# A nanobody against a Mesorhizobium CN hydrolase domain

The surface covered by this nanobody is mostly helical, with adjoining loops, and mixes hydrophobic and charged side chains. It belongs to a CN hydrolase domain-containing protein from a Mesorhizobium species. All structures and binding effects described here are computed, and none is measured.

Target sequence: MPNVDGRLRRRKIVEIAPWRATCIQMRSELAMPARNPLEAWEIINRNVKRAVDLIEHACNSPQPPRLVVLPEFAFQGPPHKDDIATWLSKACDTIPGRITEPLQKIAQKRGIYVAGNLFESDPRWPGRFFNSCFLVAPNG

Starting nanobody: EVQLVESGGGLVQAGGSLRLSCAASGSTVSTSQVGWYRQAPGKQRVVVASIFSRGRPLYSNSVKGRFTISRDNAKNTVYLQMNSLKPEDTAVYYCWLLDTDIKDYWGQGTQVTVSS

Numbering runs sequentially along each chain and follows no antibody scheme. Mutations are always in the binder, and each mutant is built on and compared with the reference, the best design so far. The first reference is the starting nanobody, which has no reliable docked position, so its contacts are unknown.

## The binder's CDR loops

The first mutant, p.Phe52Glu, replaces an aromatic ring in CDR2 with an acid. The predicted effect is negative. The binding mode remains uncertain, so contacts cannot explain the result.

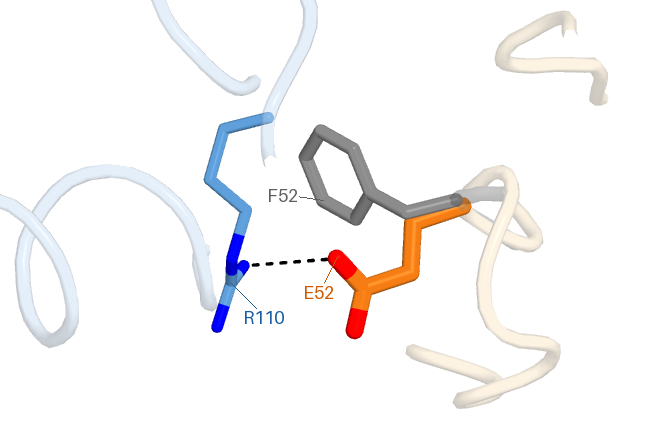
The p.Phe52Glu site near target Arg110, with the old binder laid onto the new pose; in close-ups the old side chain is gray, the new one orange and target residues blue. Only one of the repeated predictions is pictured each time, with dashes for its possible hydrogen bonds; some don't hold up in repeat predictions, and the text doesn't count them.

The mutant p.Gln33Trp/p.Arg56Glu/p.Ile102Val changes one residue in each CDR. Together these are predicted to diminish binding. No dependable pose emerges, and their separate effects are unknown.

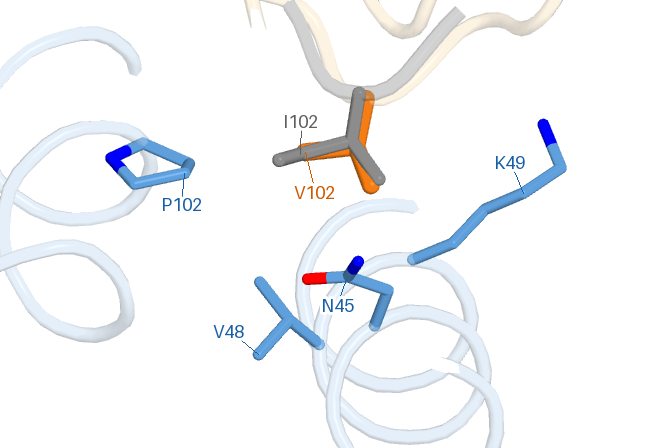
The p.Ile102Val site with target Asn45, Val48, Lys49 and Pro102.

In CDR3, p.Leu98Phe exchanges an aliphatic side chain for a larger aromatic one. This gives a predicted loss, with the complex still too uncertain to interpret.

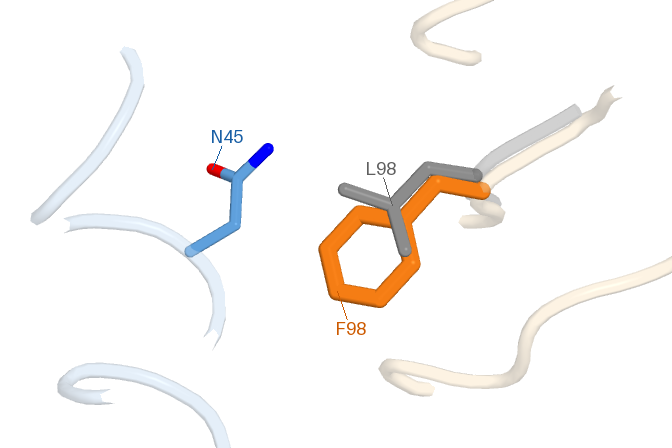
The p.Leu98Phe site with target Asn45.

Next, p.Leu58Tyr/p.Trp96Phe/p.Thr100Val adds a ring in CDR2, while shrinking a ring and removing a hydroxyl in CDR3. The combination is predicted to diminish binding, and the nanobody again finds no settled position.

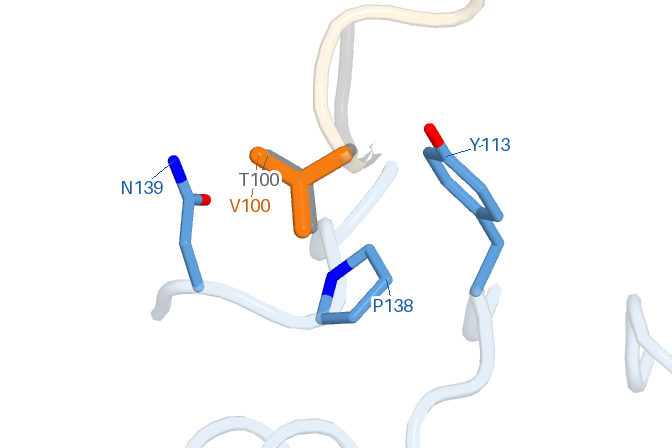
The p.Thr100Val site near target Tyr113, Pro138 and Asn139, with the old binder laid onto the new pose.

With p.Trp96Thr, a bulky CDR3 residue becomes small and polar. The predicted effect is negative, and there are no trustworthy contacts to say why.

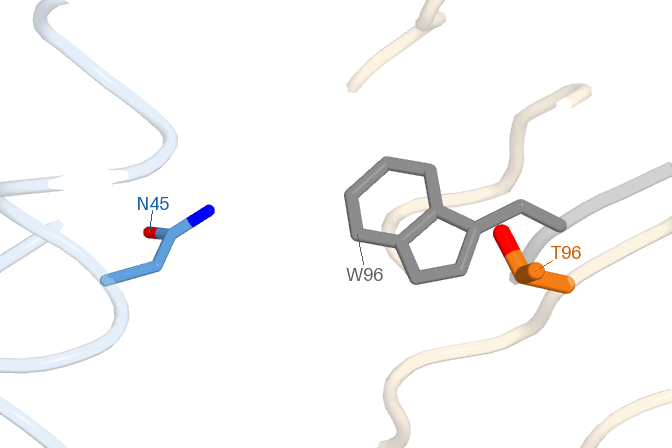
The p.Trp96Thr site with target Asn45.

The mutation p.Thr100Leu puts a longer, nonpolar side chain in CDR3. It brings a predicted gain and becomes the reference. The complex now has a credible pose, with binder Leu100 resting against target Glu101, Pro102 and Lys105. Leucine probably suits this spot because the proline ring and the carbon stems of the two charged residues form a hydrophobic ledge.

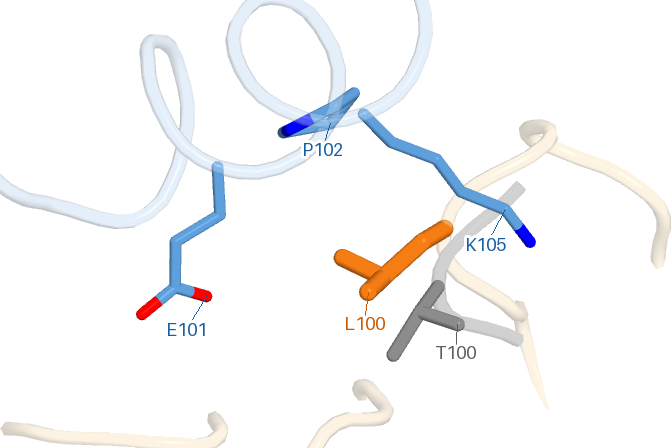
The p.Thr100Leu site with target Glu101, Pro102 and Lys105.

## CDR1 and the target's helices

Binder Gln33 hydrogen-bonds to target Asn45 in the reference, and p.Gln33Trp now tests tryptophan there on its own. The result is a large predicted loss, and the pose becomes unreliable. Tryptophan likely cannot reproduce the pairing of two amides, and may also be too bulky.

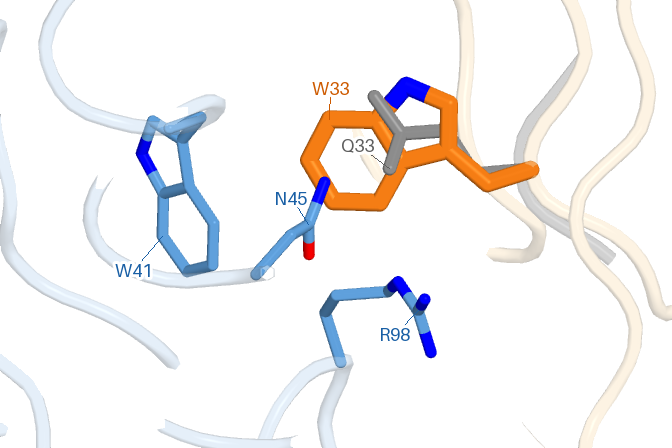
The p.Gln33Trp site with target Trp41, Asn45 and Arg98.

Next door, p.Ser32Trp replaces a serine that has no consistent contact with the target. The predicted gain is large, and this mutant becomes the reference. Binder Trp32 lies against target Asn45, Val48, Arg98 and Pro102, and hydrogen-bonds to the backbone of Arg98. Its broad indole ring probably bridges two helical stretches while offering an NH to the backbone.

Other contacts shift too. Binder Arg54 reaches target Gly97, and binder Asn61 touches and hydrogen-bonds to target Asn36. Meanwhile, binder Tyr37, Leu98 and Ile102 lose their links to target Glu42, Asn45 and Val48, respectively.

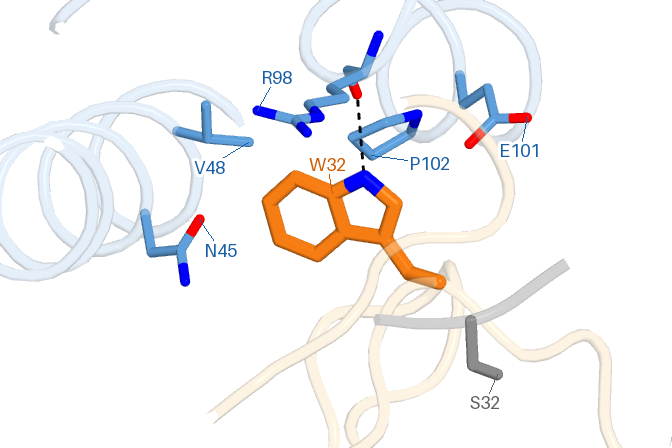
The p.Ser32Trp site with target Asn45, Val48, Arg98, Glu101 and Pro102.

## CDR2 and the patch around target Leu38

Binder Leu58 sits against target Pro37, Leu38 and Trp41, and p.Leu58Ile moves its branch point closer to the backbone. The change is predicted to diminish binding. Isoleucine touches the same residues, and binder Tyr37 regains its hydrogen bond to target Glu42. However, binder Asn61 leaves target Asn36, and the backbone hydrogen bond between binder Arg54 and target Arg98 disappears. The different branching may shift how the loop sits.

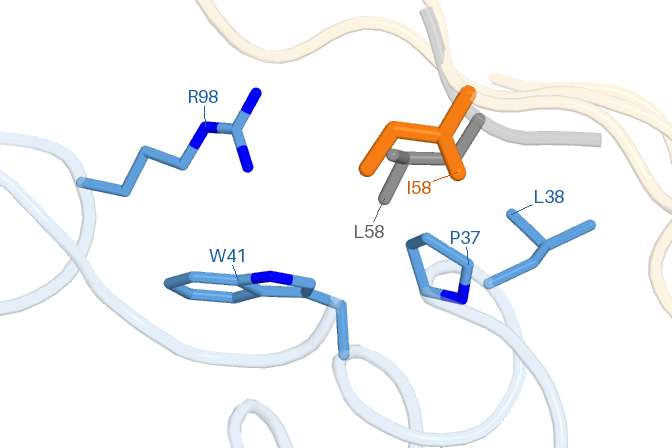
The p.Leu58Ile site with target Pro37, Leu38, Trp41 and Arg98.

The mutation p.Tyr59Lys replaces a ring that only grazes target Asn36 and Leu38. A predicted loss follows. Lysine brushes Leu38 alone, binder Asn61 loses its hydrogen bond to target Asn36, and binder Arg54 picks up target Pro96. These small changes do not clearly explain the outcome.

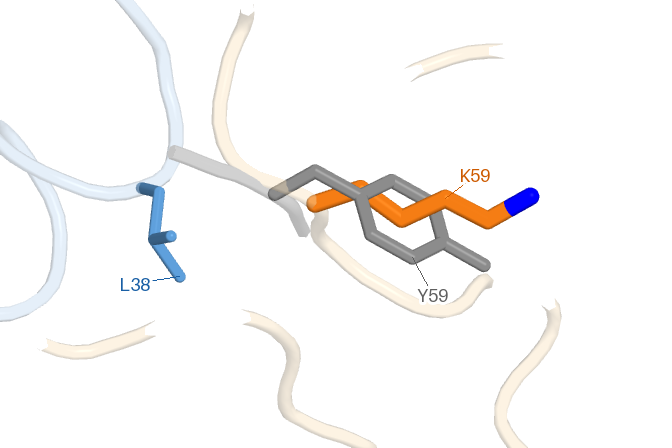
The p.Tyr59Lys site with target Leu38.

## Around target Arg98 and Lys49

The mutant p.Val34Thr/p.Arg56Glu/p.Ile102Val alters all three CDRs. Binder Val34 has no stable target contact, Arg56 makes a backbone hydrogen bond with target Arg98, and binder Ile102 lies against target Lys49, Val52 and Pro102. The trio is predicted to boost binding, and all three mutations pass into the new reference.

Binder Thr34 still makes no lasting contact, Glu56 forms a salt bridge with target Arg98, and binder Val102 keeps target Lys49 and Val52 but releases Pro102. Binder Trp32 adds target Glu101 and binder Tyr37 and Leu98 recover their contacts, although binder Arg54 and Asn61 give up some of theirs. Placing an acid opposite an arginine is a plausible source of the gain, but no mutant isolates it. Two of these mutations were in an earlier unfavorable combination, so context seems to matter.

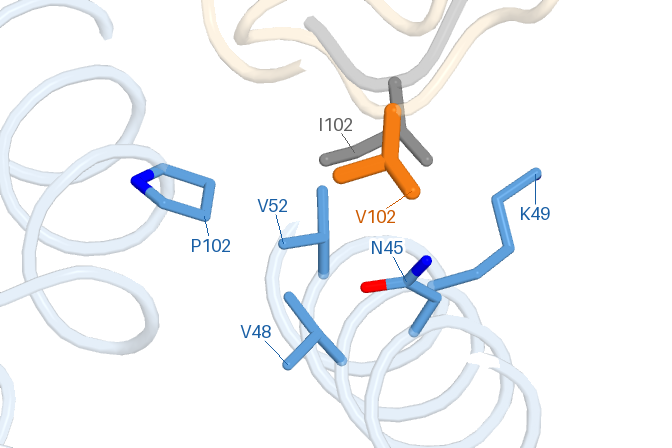
The p.Ile102Val site with target Asn45, Val48, Lys49, Val52 and Pro102.

In p.Ser53Asn/p.Leu58Trp/p.Val102Gln, the outgoing serine hydrogen-bonds to target Glu101, the leucine covers target Pro37, Leu38 and Trp41, and the valine meets target Lys49 and Val52. The predicted effect is strongly negative, and no reliable pose remains. Crowding at binder position 58 or polarity at 102 could be responsible, but the mutations cannot be separated.

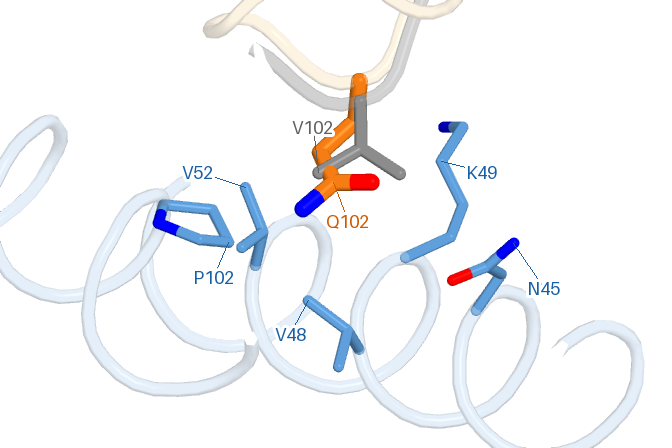
The p.Val102Gln site with target Asn45, Val48, Lys49, Val52 and Pro102, with the mutant laid onto the earlier design's pose.

## Between target Val48 and Glu101

Binder Trp32 now touches target Asn45, Val48, Arg98, Glu101 and Pro102, and retains its hydrogen bond to the Arg98 backbone. The mutation p.Trp32Leu substitutes a smaller hydrophobic residue, for a large predicted loss. Leucine holds no steady contact. Binder Ser53 and Glu56 lose their polar links, and binder Val102 leaves target Val52, though binder Asp101 gains packing against target Lys105. Hydrophobicity alone appears insufficient.

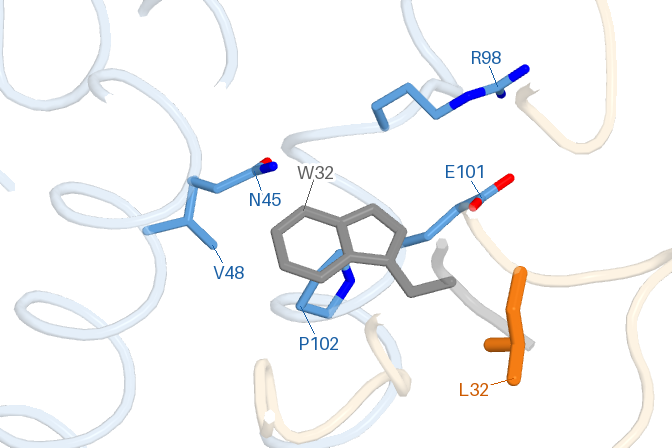
The p.Trp32Leu site with target Asn45, Val48, Arg98, Glu101 and Pro102.

Replacing the same tryptophan through p.Trp32His keeps an aromatic ring and an NH. This is predicted to diminish binding sharply. Histidine also fails to engage the target consistently. Binder Asp101 again gains packing against target Lys105, but binder Ser53 loses target Glu101 and binder Leu100 loses target Pro102. The site probably needs the full reach of the indole.

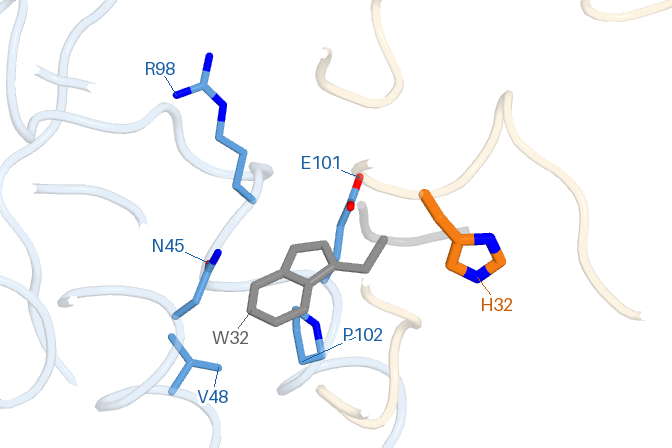
The p.Trp32His site with target Asn45, Val48, Arg98, Glu101 and Pro102.

The mutant p.Trp32Asp/p.Phe52Met/p.Asp101Asn replaces that tryptophan, a phenylalanine lying against target Trp41 and Arg98, and an aspartate salt-bridged to target Lys105. The predicted loss is large. Binder Asp32 has no stable contact, Met52 keeps both partners, and Asn101 merely touches the lysine. Binder Arg54 gains a salt bridge to target Glu101, but binder Glu56 loses its own, and binder Leu58 and Leu100 each lose a contact. Given the single mutants, removing tryptophan could account for much of this, though the other mutations may contribute.

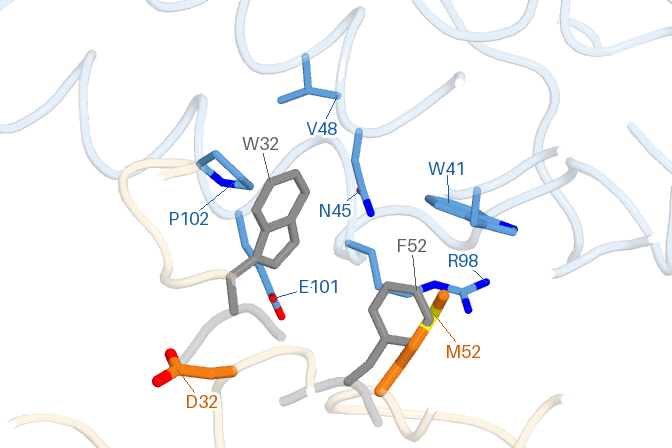
The p.Trp32Asp and p.Phe52Met sites with target Trp41, Asn45, Val48, Arg98, Glu101 and Pro102.

Binder Ser53 hydrogen-bonds to target Glu101, and p.Ser53Lys offers that acid a positive charge. Predicted binding is essentially unchanged, so the reference stays. Lysine only skims Glu101, forming no salt bridge, and binder Trp32 loses its contact with target Asn45. The serine's hydrogen bond seems dispensable here.

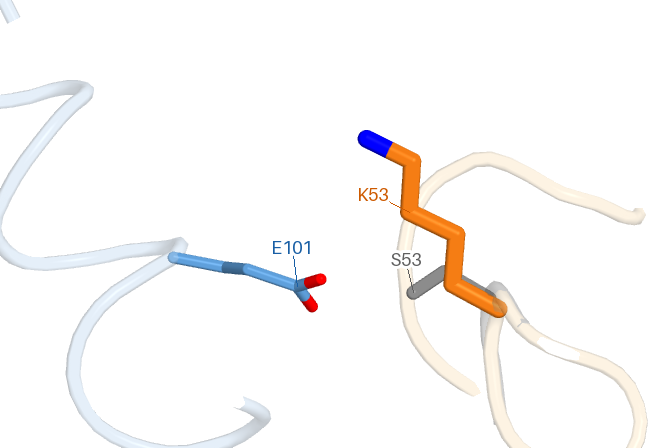
The p.Ser53Lys site with target Glu101.

## The whole interface

The best design is p.Ser32Trp/p.Val34Thr/p.Arg56Glu/p.Thr100Leu/p.Ile102Val. It has a confidently modelled interface and a large predicted gain over the starting nanobody.

Final sequence: EVQLVESGGGLVQAGGSLRLSCAASGSTVSTWQTGWYRQAPGKQRVVVASIFSRGEPLYSNSVKGRFTISRDNAKNTVYLQMNSLKPEDTAVYYCWLLDLDVKDYWGQGTQVTVSS

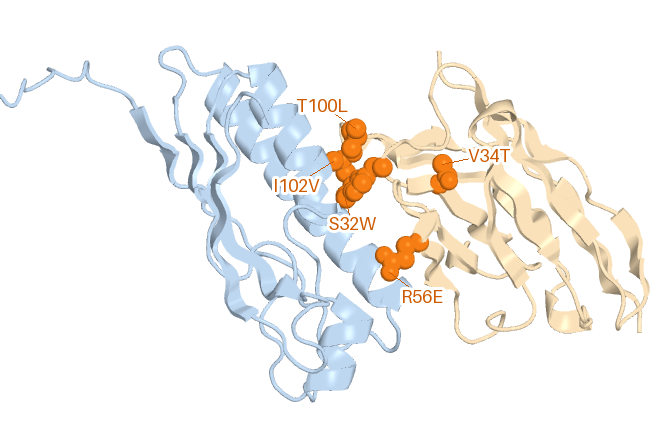
The final complex, with the target pale blue, the binder pale orange and side chains that differ from the start as orange spheres.

The predictions most clearly favor tryptophan at binder position 32, spanning target Val48, Arg98 and Pro102, and leucine at binder position 100, against target Glu101, Pro102 and Lys105. They also favor keeping binder Gln33 opposite target Asn45, and binder Leu58 on target Pro37, Leu38 and Trp41.

Other features of the favored design have less direct support. Binder Phe52 covers target Trp41 and Arg98, binder Val102 offers a small hydrophobic group to target Lys49 and Val52, and framework Tyr37 and Val47 meet target Glu42. Acids at binder positions 56 and 101 pair with target Arg98 and Lys105, respectively, while binder position 53 accepts serine or lysine.

In the binder, the predictions argue against smaller residues at 32, tryptophan at 33, isoleucine at 58 and lysine at 59. Overall, they favor well-fitted aromatic and aliphatic side chains on this helical surface, supported by complementary charges.